# Reading a Nanobody Interface One Substitution at a Time

## The problem this site poses

How do you hold a surface that is greasy in the middle and positively charged along one side? The target is a DUF4176 domain-containing protein from Eubacteriales. Two strands offer L29, R30 and I39, and a helix offers F81, K84, L85, I88, K91 and K92. Between them, Y31, Q36 and T37 sit in loops. A binder has to cover the greasy residues, answer the lysines, and satisfy the polar groups at the edge.

Target sequence: MERFEGTLPIGSVVLLKNGTKRVMILGYLRYRAGDQTRIYDYCGCTYPEGFISPEKTAVFDHSDIAQIYSLGYQNAQQIAFRQKLSEIRNKKKNA

Our binder is a nanobody, a single antibody domain that makes most of its contacts through three loops, CDR1, CDR2 and CDR3. Residues are numbered sequentially along each chain.

Starting nanobody: EVQLVESGGGVVQPGGSLRLSCVASRIDDKIDIAAWYRQTPGNQRDWLATIILEFSTSYADSVKGRFTVSRDNAKNTVYLQMNSLRPEDTALYYCRDPVTGYWGQGTLVTVSS

Modelled complex:
Amino acid sequence: MERFEGTLPIGSVVLLKNGTKRVMILGYLRYRAGDQTRIYDYCGCTYPEGFISPEKTAVFDHSDIAQIYSLGYQNAQQIAFRQKLSEIRNKKKNA
Amino acid sequence: EVQLVESGGGVVQPGGSLRLSCVASRIDDKIDIAAWYRQTPGNQRDWLATIILEFSTSYADSVKGRFTVSRDNAKNTVYLQMNSLRPEDTALYYCRDPVTGYWGQGTLVTVSS
Repeated sequence: MERFEGTLPIGSVVLLKNGTKRVMILGYLRYRAGDQTRIYDYCGCTYPEGFISPEKTAVFDHSDIAQIYSLGYQNAQQIAFRQKLSEIRNKKKNA
Repeated sequence: EVQLVESGGGVVQPGGSLRLSCVASRIDDKIDIAAWYRQTPGNQRDWLATIILEFSTSYADSVKGRFTVSRDNAKNTVYLQMNSLRPEDTALYYCRDPVTGYWGQGTLVTVSS
């Protein structure tokens, strides 16, 4: 992921490294089911099917993104929230 | 470097209540995410609750309805309110920053008649 270093907006569609299906970002800062020891940067659902159920969502880190197909809607509130998320992600990287 | 420090542990009777506090050791460090865990001798640390920013809380089934995690941004403090305490809640309680993975030293809660 060479062109976008900031945290992506919800609604962005990406391809994960080692993935074959596109994923749409649904949310941030989620645990994998059954493991509350590690927090991931994002959660998402398969594109184009969308959200089906919590157990059918994926969790992943920003570094797992191979390609961005589209960015979600961005307004001033989203940009401010995303800046806070990027600060948290930077703490995680530096730990 | 952010460290989190727990306080508020003590001895309480069954059915009682206790509020634990978690603060950052550095004055400038905002607590964005905090998670509470507990540990009994010979066992792994068990996750209890997590608070993320101002909008998300989650709980282990064993404490839902009895424990509440909250924050006071003015004091840069995260709380764990524990109600309806039982003897099996006796443990060393930890506040943890799940982003960095660091653990505090813990605060002891004893629920005993």

In the starting model, binder D32 in CDR1 forms salt bridges with target K84 and K91. Binder I33, I52 and L53 cover greasy target residues, and binder R96 in CDR3 reaches the backbone of target T37. This is our first baseline.

One caution: every verdict on binding here derives from a computed score for the interface, and the structures are models too, so nothing has been measured.

## I52G and L53R

The first mutant changes two neighbors in CDR2, I52G and L53R. Predicted binding is greatly reduced, and the baseline stands. In the baseline, I52 packs against target L29, while L53 covers F81, K84 and I88. The mutant has no reliable modelled pose, so its new contacts can't be read. A likely reason is that glycine gives up I52's greasy surface while arginine brings positive charge towards K84. The two effects can't be separated.

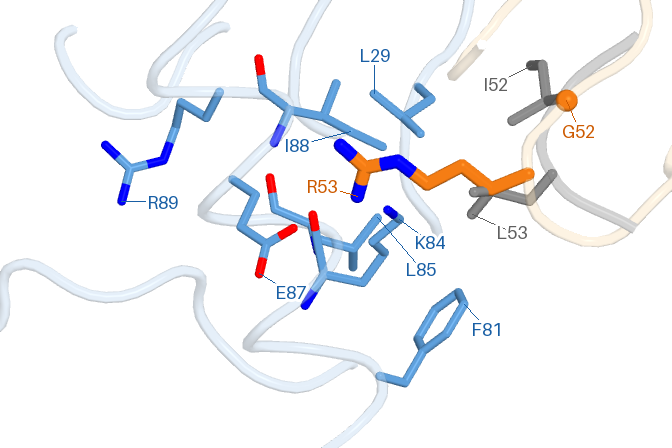
Binder substitutions L53R and I52G, old side chains gray and new ones orange, laid onto the earlier design's pose, with target residues including L29, F81, K84 and I88 in blue. In every panel, a dashed line is a polar contact in that particular model; the description keeps to bonds found in a majority of the models.

## I33S and I52L

Next come I33S in CDR1 and I52L in CDR2. The pair is predicted to be strongly deleterious, so the baseline is unchanged. I33 starts out against target L29 and I39, and I52 against L29. Again the model doesn't settle on a trustworthy pose. Serine is small and polar, probably a poor replacement for isoleucine against two greasy residues. I52L keeps the greasy character, and its own share of the loss is unknown.

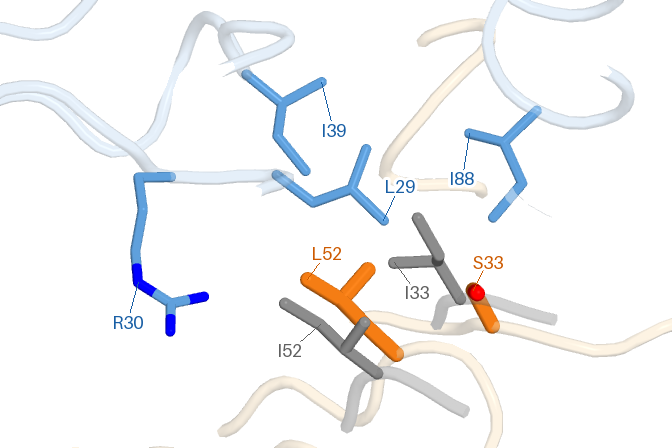
Binder substitutions I52L and I33S near target L29, R30, I39 and I88.

## L53D and V99I

This mutant combines L53D in CDR2 with V99I in CDR3. We see a large predicted loss, and the baseline is kept. L53 covers target F81, K84 and I88, and V99 touches I88, K91 and K92. No dependable pose shows what replaces those contacts. Aspartate might look attractive beside K84, but it probably sits badly against F81 and I88, which want a greasy partner. V99I is the milder change on paper, though nothing here tests it alone.

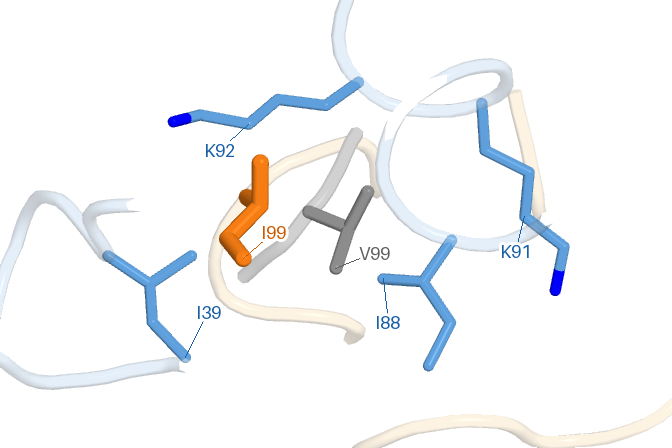
Binder substitution V99I laid onto the earlier design's pose, with target I39, I88, K91 and K92.

## R96F

Now a single substitution in CDR3, R96F. Predicted binding is reduced, though not as drastically as in the mutants so far, and the baseline holds. The R96 side chain hydrogen bonds to the backbone of target T37. Phenylalanine's side chain can't make that bond, which is the likely cost. The mutant's own pose is too uncertain to show where the ring goes.

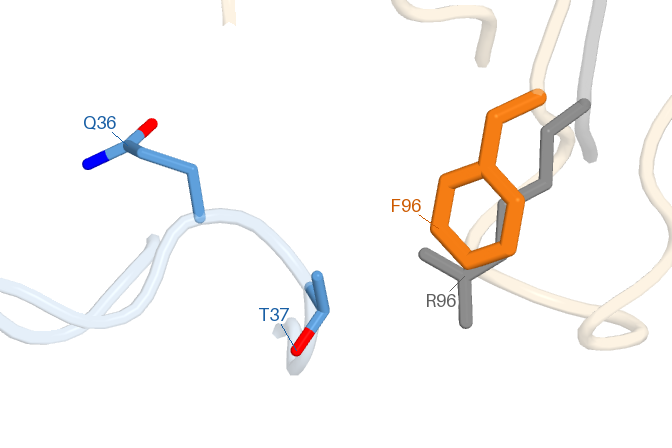
Binder substitution R96F beside target Q36 and T37.

## I52Y and R96Q

Here I52Y in CDR2 joins R96Q in CDR3. The result is a large predicted loss, and we return to the same baseline. I52 packs on target L29, and R96 holds the backbone of T37. The modelled pose is too unsure to say what tyrosine and glutamine do instead. Tyrosine is much bulkier than isoleucine and may not fit the same space. Glutamine can still hydrogen bond, so its part in the loss remains open.

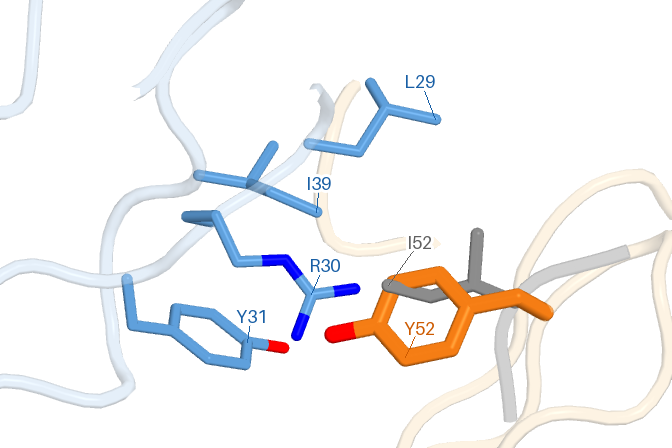
Binder substitution I52Y laid onto the earlier design's pose, with target L29, R30, Y31 and I39.

## K30D and I33V

Both substitutions are in CDR1: K30D reverses a charge, and I33V trims a side chain. Predicted binding is improved, and this mutant becomes the baseline. K30 makes only marginal contact with target K91, one positive charge near another. D30 forms a salt bridge with K84, and its backbone hydrogen bonds to K91. It also lies near the negative charge of E87, a possible drawback. V33 keeps contact with I39 but gives up L29, and L53 no longer packs on K84. Swapping a positive charge for a negative one beside lysines plausibly helps, but the pair isn't split, so I33V may contribute too.

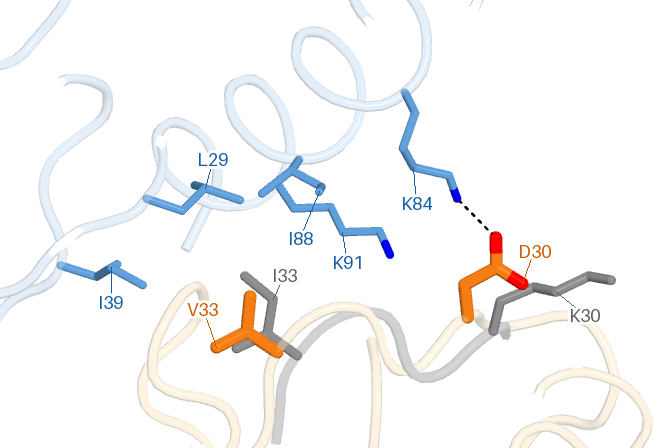
Binder substitutions I33V and K30D with target L29, I39, K84, I88 and K91.

## L53D and P98M

On the new baseline, L53D returns, now paired with P98M in CDR3. The pair is predicted to be highly deleterious, and the baseline stays. L53 now packs on target L29 and F81, while P98 only grazes Y31 and I39. The mutant's contacts can't be read with confidence. As before, a charged aspartate is likely a poor match for greasy L29 and F81. What methionine adds or costs is unresolved.

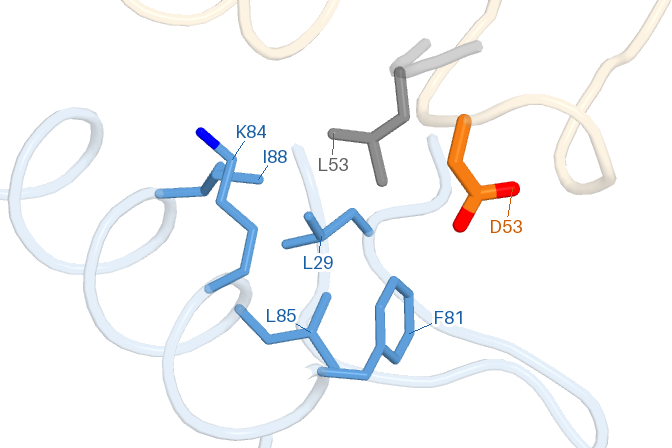
Binder substitution L53D with target L29, F81, K84, L85 and I88.

## S58I

S58I is a single substitution near the end of CDR2. It is predicted to be beneficial and is carried forward as the baseline. S58 has no lasting contact with the target, whereas I58 packs on Y31. Isoleucine offers the tyrosine ring a larger, greasier surface than serine does, and that probably explains the gain.

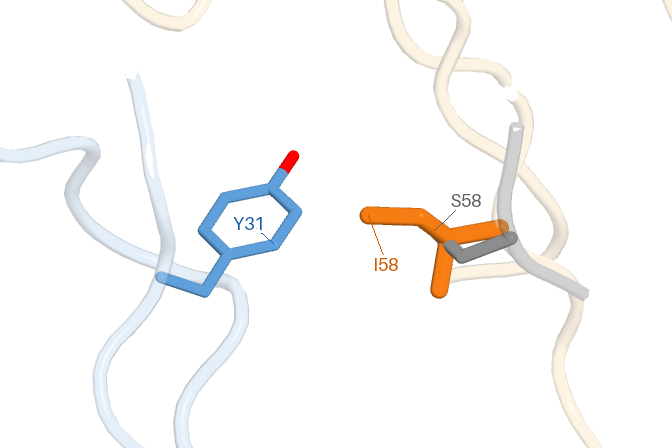
Binder substitution S58I beside target Y31.

## G101Q

G101Q sits late in CDR3, at a residue that makes no steady contact with the target. Would you expect it to matter? The model does: a large predicted loss, with the baseline retained. No reliable pose comes with it, and the contacts don't explain the result. The lesson is simply that a position can be sensitive without touching the target.

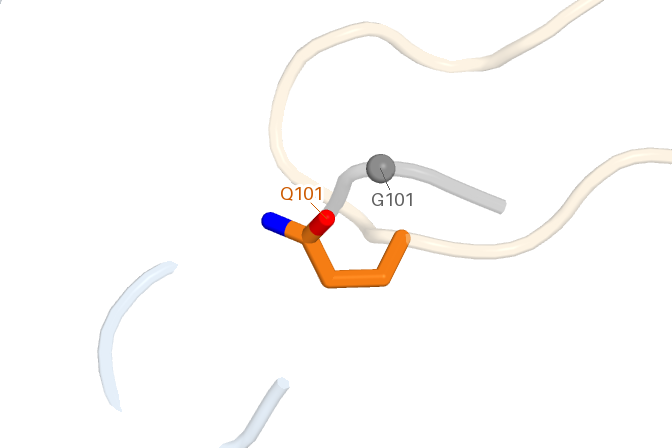
Binder substitution G101Q, with no target residue close enough to be drawn.

## D32E and F55V

This mutant pairs D32E in CDR1 with F55V in CDR2. Predicted binding is reduced, so both are dropped. D32 forms salt bridges with target K84 and K91 and packs on K84 and I88. E32 carries the same charge, yet in the model it keeps only I88. Meanwhile V55 loses the contact that F55 makes with F81. The longer glutamate may not place its charge as well, and valine is smaller than phenylalanine, but the blame can't be divided between them.

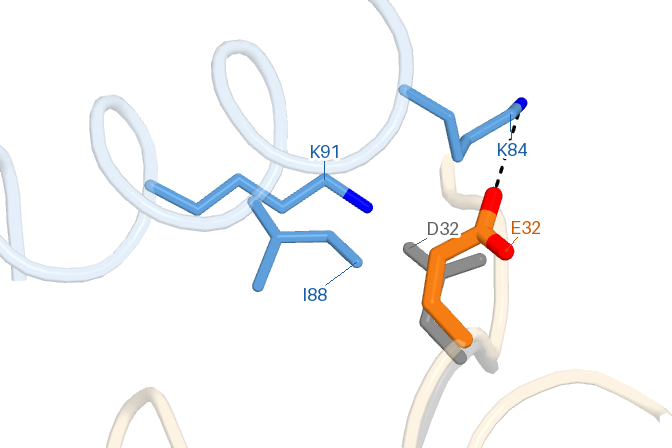
Binder substitution D32E with target K84, I88 and K91.

## L53F and S56A

Two CDR2 substitutions follow, L53F and S56A. The outcome is a predicted loss, and the baseline remains. On contacts alone, L53F looks generous: F53 keeps target L29 and F81 and adds K84, L85 and I88. S56A goes the other way, since alanine's side chain can't make the hydrogen bond that S56 makes to R30. That missing bond may contribute, but the larger ring at 53 may carry a cost the contacts don't show.

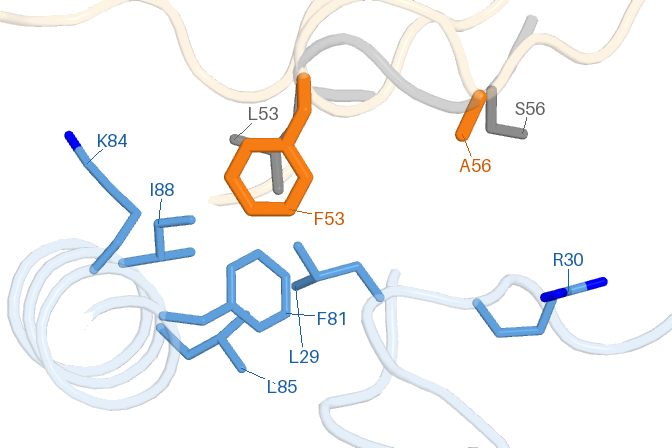
Binder substitutions L53F and S56A with target L29, R30, F81, K84, L85 and I88.

## V33M and I52L

V33M in CDR1 comes with I52L, seen earlier in other company. Predicted binding is greatly reduced, and the baseline doesn't move. V33 lies lightly against target L29 and I39, and I52 packs on the same two residues. Neither new side chain can be placed with confidence. Both replacements are greasy, so lost greasiness is not the obvious answer; a change of size or shape is a tentative one.

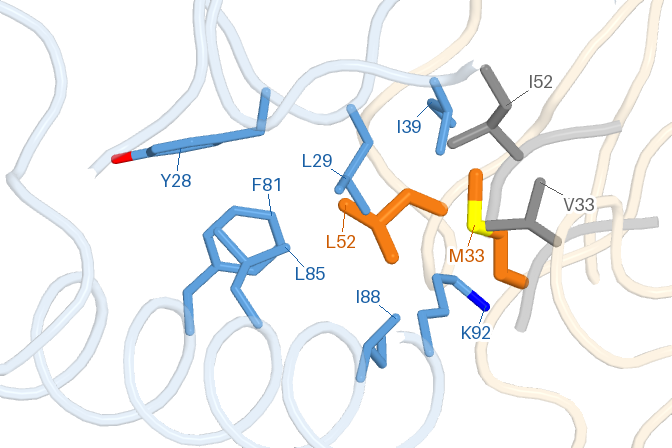
Binder substitutions I52L and V33M with target residues including L29, I39, L85 and I88.

## D32Q

D32Q tests the CDR1 aspartate by itself. It is predicted to be strongly deleterious, and D32 stays in the baseline. The salt bridges to target K84 and K91 disappear, leaving Q32 packed on I88. Elsewhere, D30 loses its salt bridge with K84, and L53 loses L29. Glutamine is polar but uncharged, so losing the negative charge that faces two lysines is the likely reason.

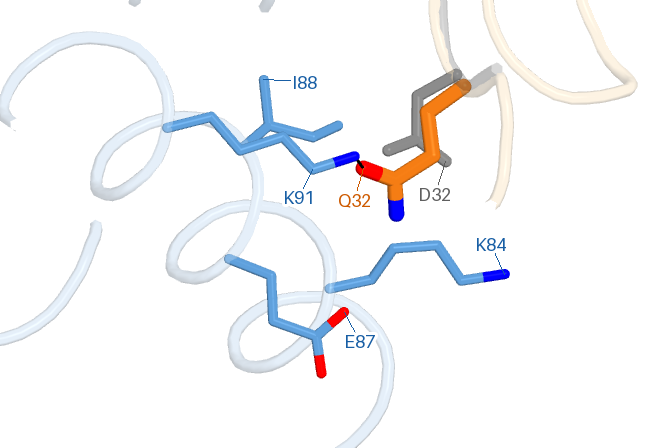
Binder substitution D32Q with target K84, E87, I88 and K91.

## V33F and V99I

V33F in CDR1 is combined with V99I in CDR3. This gives another large predicted loss, and the baseline is retained. V33 has light contact with target L29 and I39, while V99 packs on I88 and K92. The mutant's pose is too doubtful to interpret. Phenylalanine is far larger than valine and may crowd this spot. V99I has again been tried only with a partner, so its own effect stays unknown.

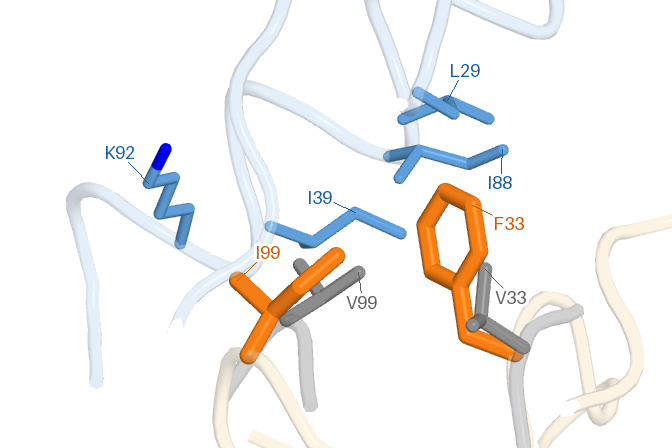
Binder substitutions V99I and V33F laid onto the earlier design's pose, with target L29, I39, I88 and K92.

## L53V and S56R

In CDR2, L53V shortens a greasy side chain and S56R introduces a charged one. Predicted binding is reduced, and the baseline stands. V53 loses L53's contacts with target L29 and F81. The R56 side chain hydrogen bonds to the backbone of Y28 and L29, but it replaces the bond to R30 with a like charge nearby. V33, V99 and T100 each gain a contact, while D30 loses its salt bridge and I52 loses I39. Valine's smaller reach and the arginine pair are both plausible costs, still tangled together.

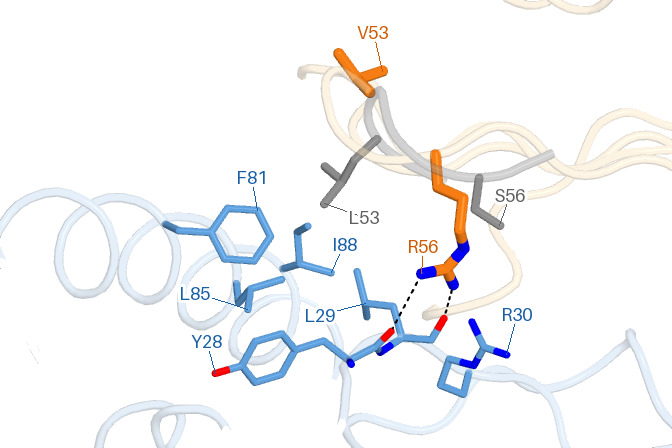
Binder substitutions S56R and L53V with target Y28, L29, R30, F81, L85 and I88.

## D29W and P98V

D29W places a large aromatic residue in CDR1, and P98V changes a CDR3 residue. The combination is predicted to be beneficial and becomes the baseline. D29 has no steady contact, while W29 packs on target K91. V98 keeps the contact with I39 that P98 already has, and I52 loses its own contact with I39. Tryptophan's broad aromatic face can suit a lysine, a plausible source of the gain, though P98V may share in it.

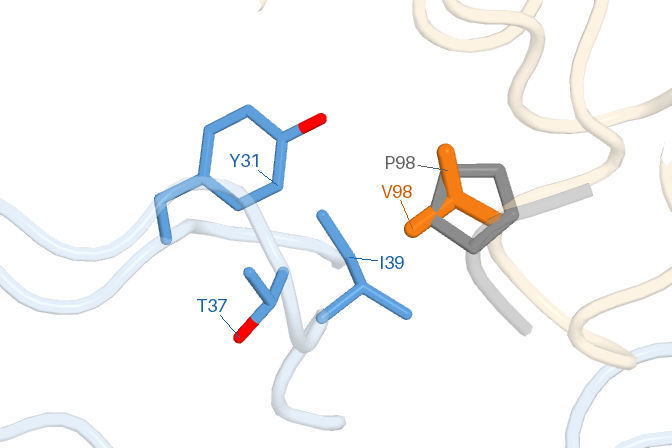
Binder substitution P98V with target Y31, T37 and I39.

## V98L

V98L enlarges the CDR3 residue that has just changed. The model predicts a loss, so V98 stays. L98 keeps target I39 and adds T37, and V33 and W47 gain contacts as well. But Y37 loses its hydrogen bond to the backbone of Q36, and T50 loses both its hydrogen bond and its packing with Y31. The bulkier leucine may disturb these neighbors, so a fuller contact at one position doesn't guarantee a better interface.

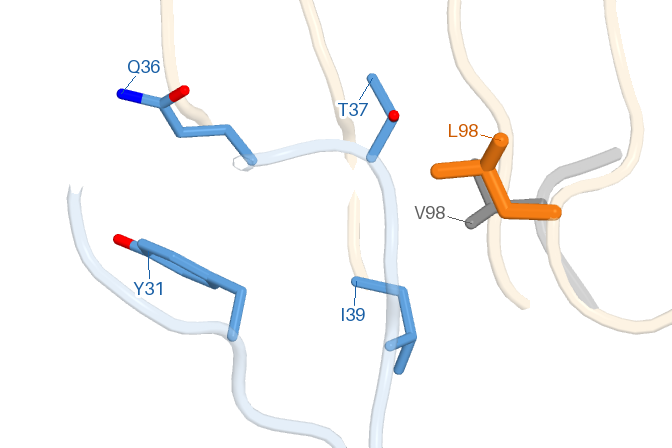
Binder substitution V98L with target Y31, Q36, T37 and I39.

## L53V

Finally for position 53, L53V on its own. There is a large predicted loss, and the baseline keeps its leucine. L53 packs on target L29 and F81, but the mutant offers no pose firm enough to show what valine does. Valine is greasy too, so its smaller size is the likely weakness. With no partner present, this loss belongs to L53V alone.

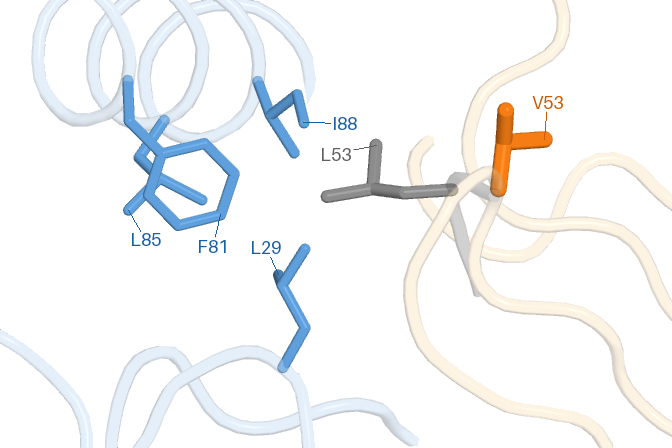
Binder substitution L53V laid onto the earlier design's pose, with target L29, F81, L85 and I88.

## The final design

The best design is therefore the mutant that brought in D29W and P98V, on top of K30D, I33V and S58I. Its predicted binding is greatly improved over the starting nanobody, with moderate confidence in the modelled interface.

Final nanobody: EVQLVESGGGVVQPGGSLRLSCVASRIDWDIDVAAWYRQTPGNQRDWLATIILEFSTIYADSVKGRFTVSRDNAKNTVYLQMNSLRPEDTALYYCRDVVTGYWGQGTLVTVSS

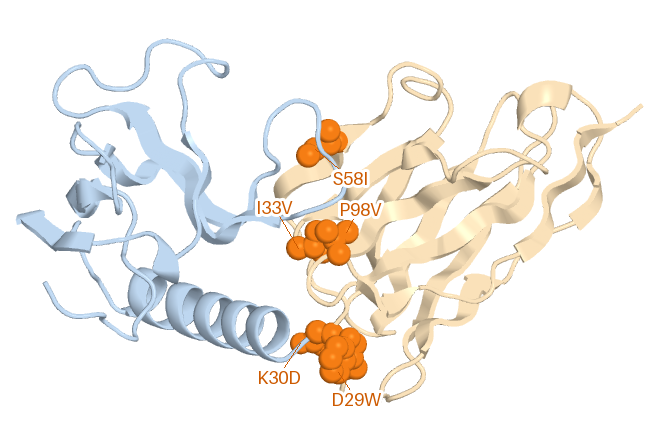
The whole final complex, with the target in pale blue, the binder in pale orange, and side chains that differ from the start as orange spheres.

## What this target wants from a binder

The predictions favor negative charge in CDR1 facing target K84 and K91. Keep aspartate at 32: losing its charge costs heavily, and glutamate also does worse, though only alongside F55V. Aspartate at 30 looks useful, with the credit shared with I33V. Tryptophan at 29 offers K91 an aromatic partner, with the credit shared with P98V.

For the greasy center, favor leucine at 53. Valine alone fares far worse, and arginine, aspartate and phenylalanine all lose in pairs. Keep isoleucine at 52 and valine at 33, since the other choices there lose, though always with a partner. At 98, valine is favored over leucine.

At the edge, isoleucine at 58 suits Y31, and arginine at 96 suits the backbone of T37. Serine at 56 is the cautious choice beside R30, although its replacements were tried only with changes at 53. Leave glycine at 101.

What should you avoid? The predictions speak against uncharged residues at 32, charged or undersized ones at 53, and trusting extra contacts on their own. Positive charge facing the lysines or R30 is also a poor bet, though less firmly shown.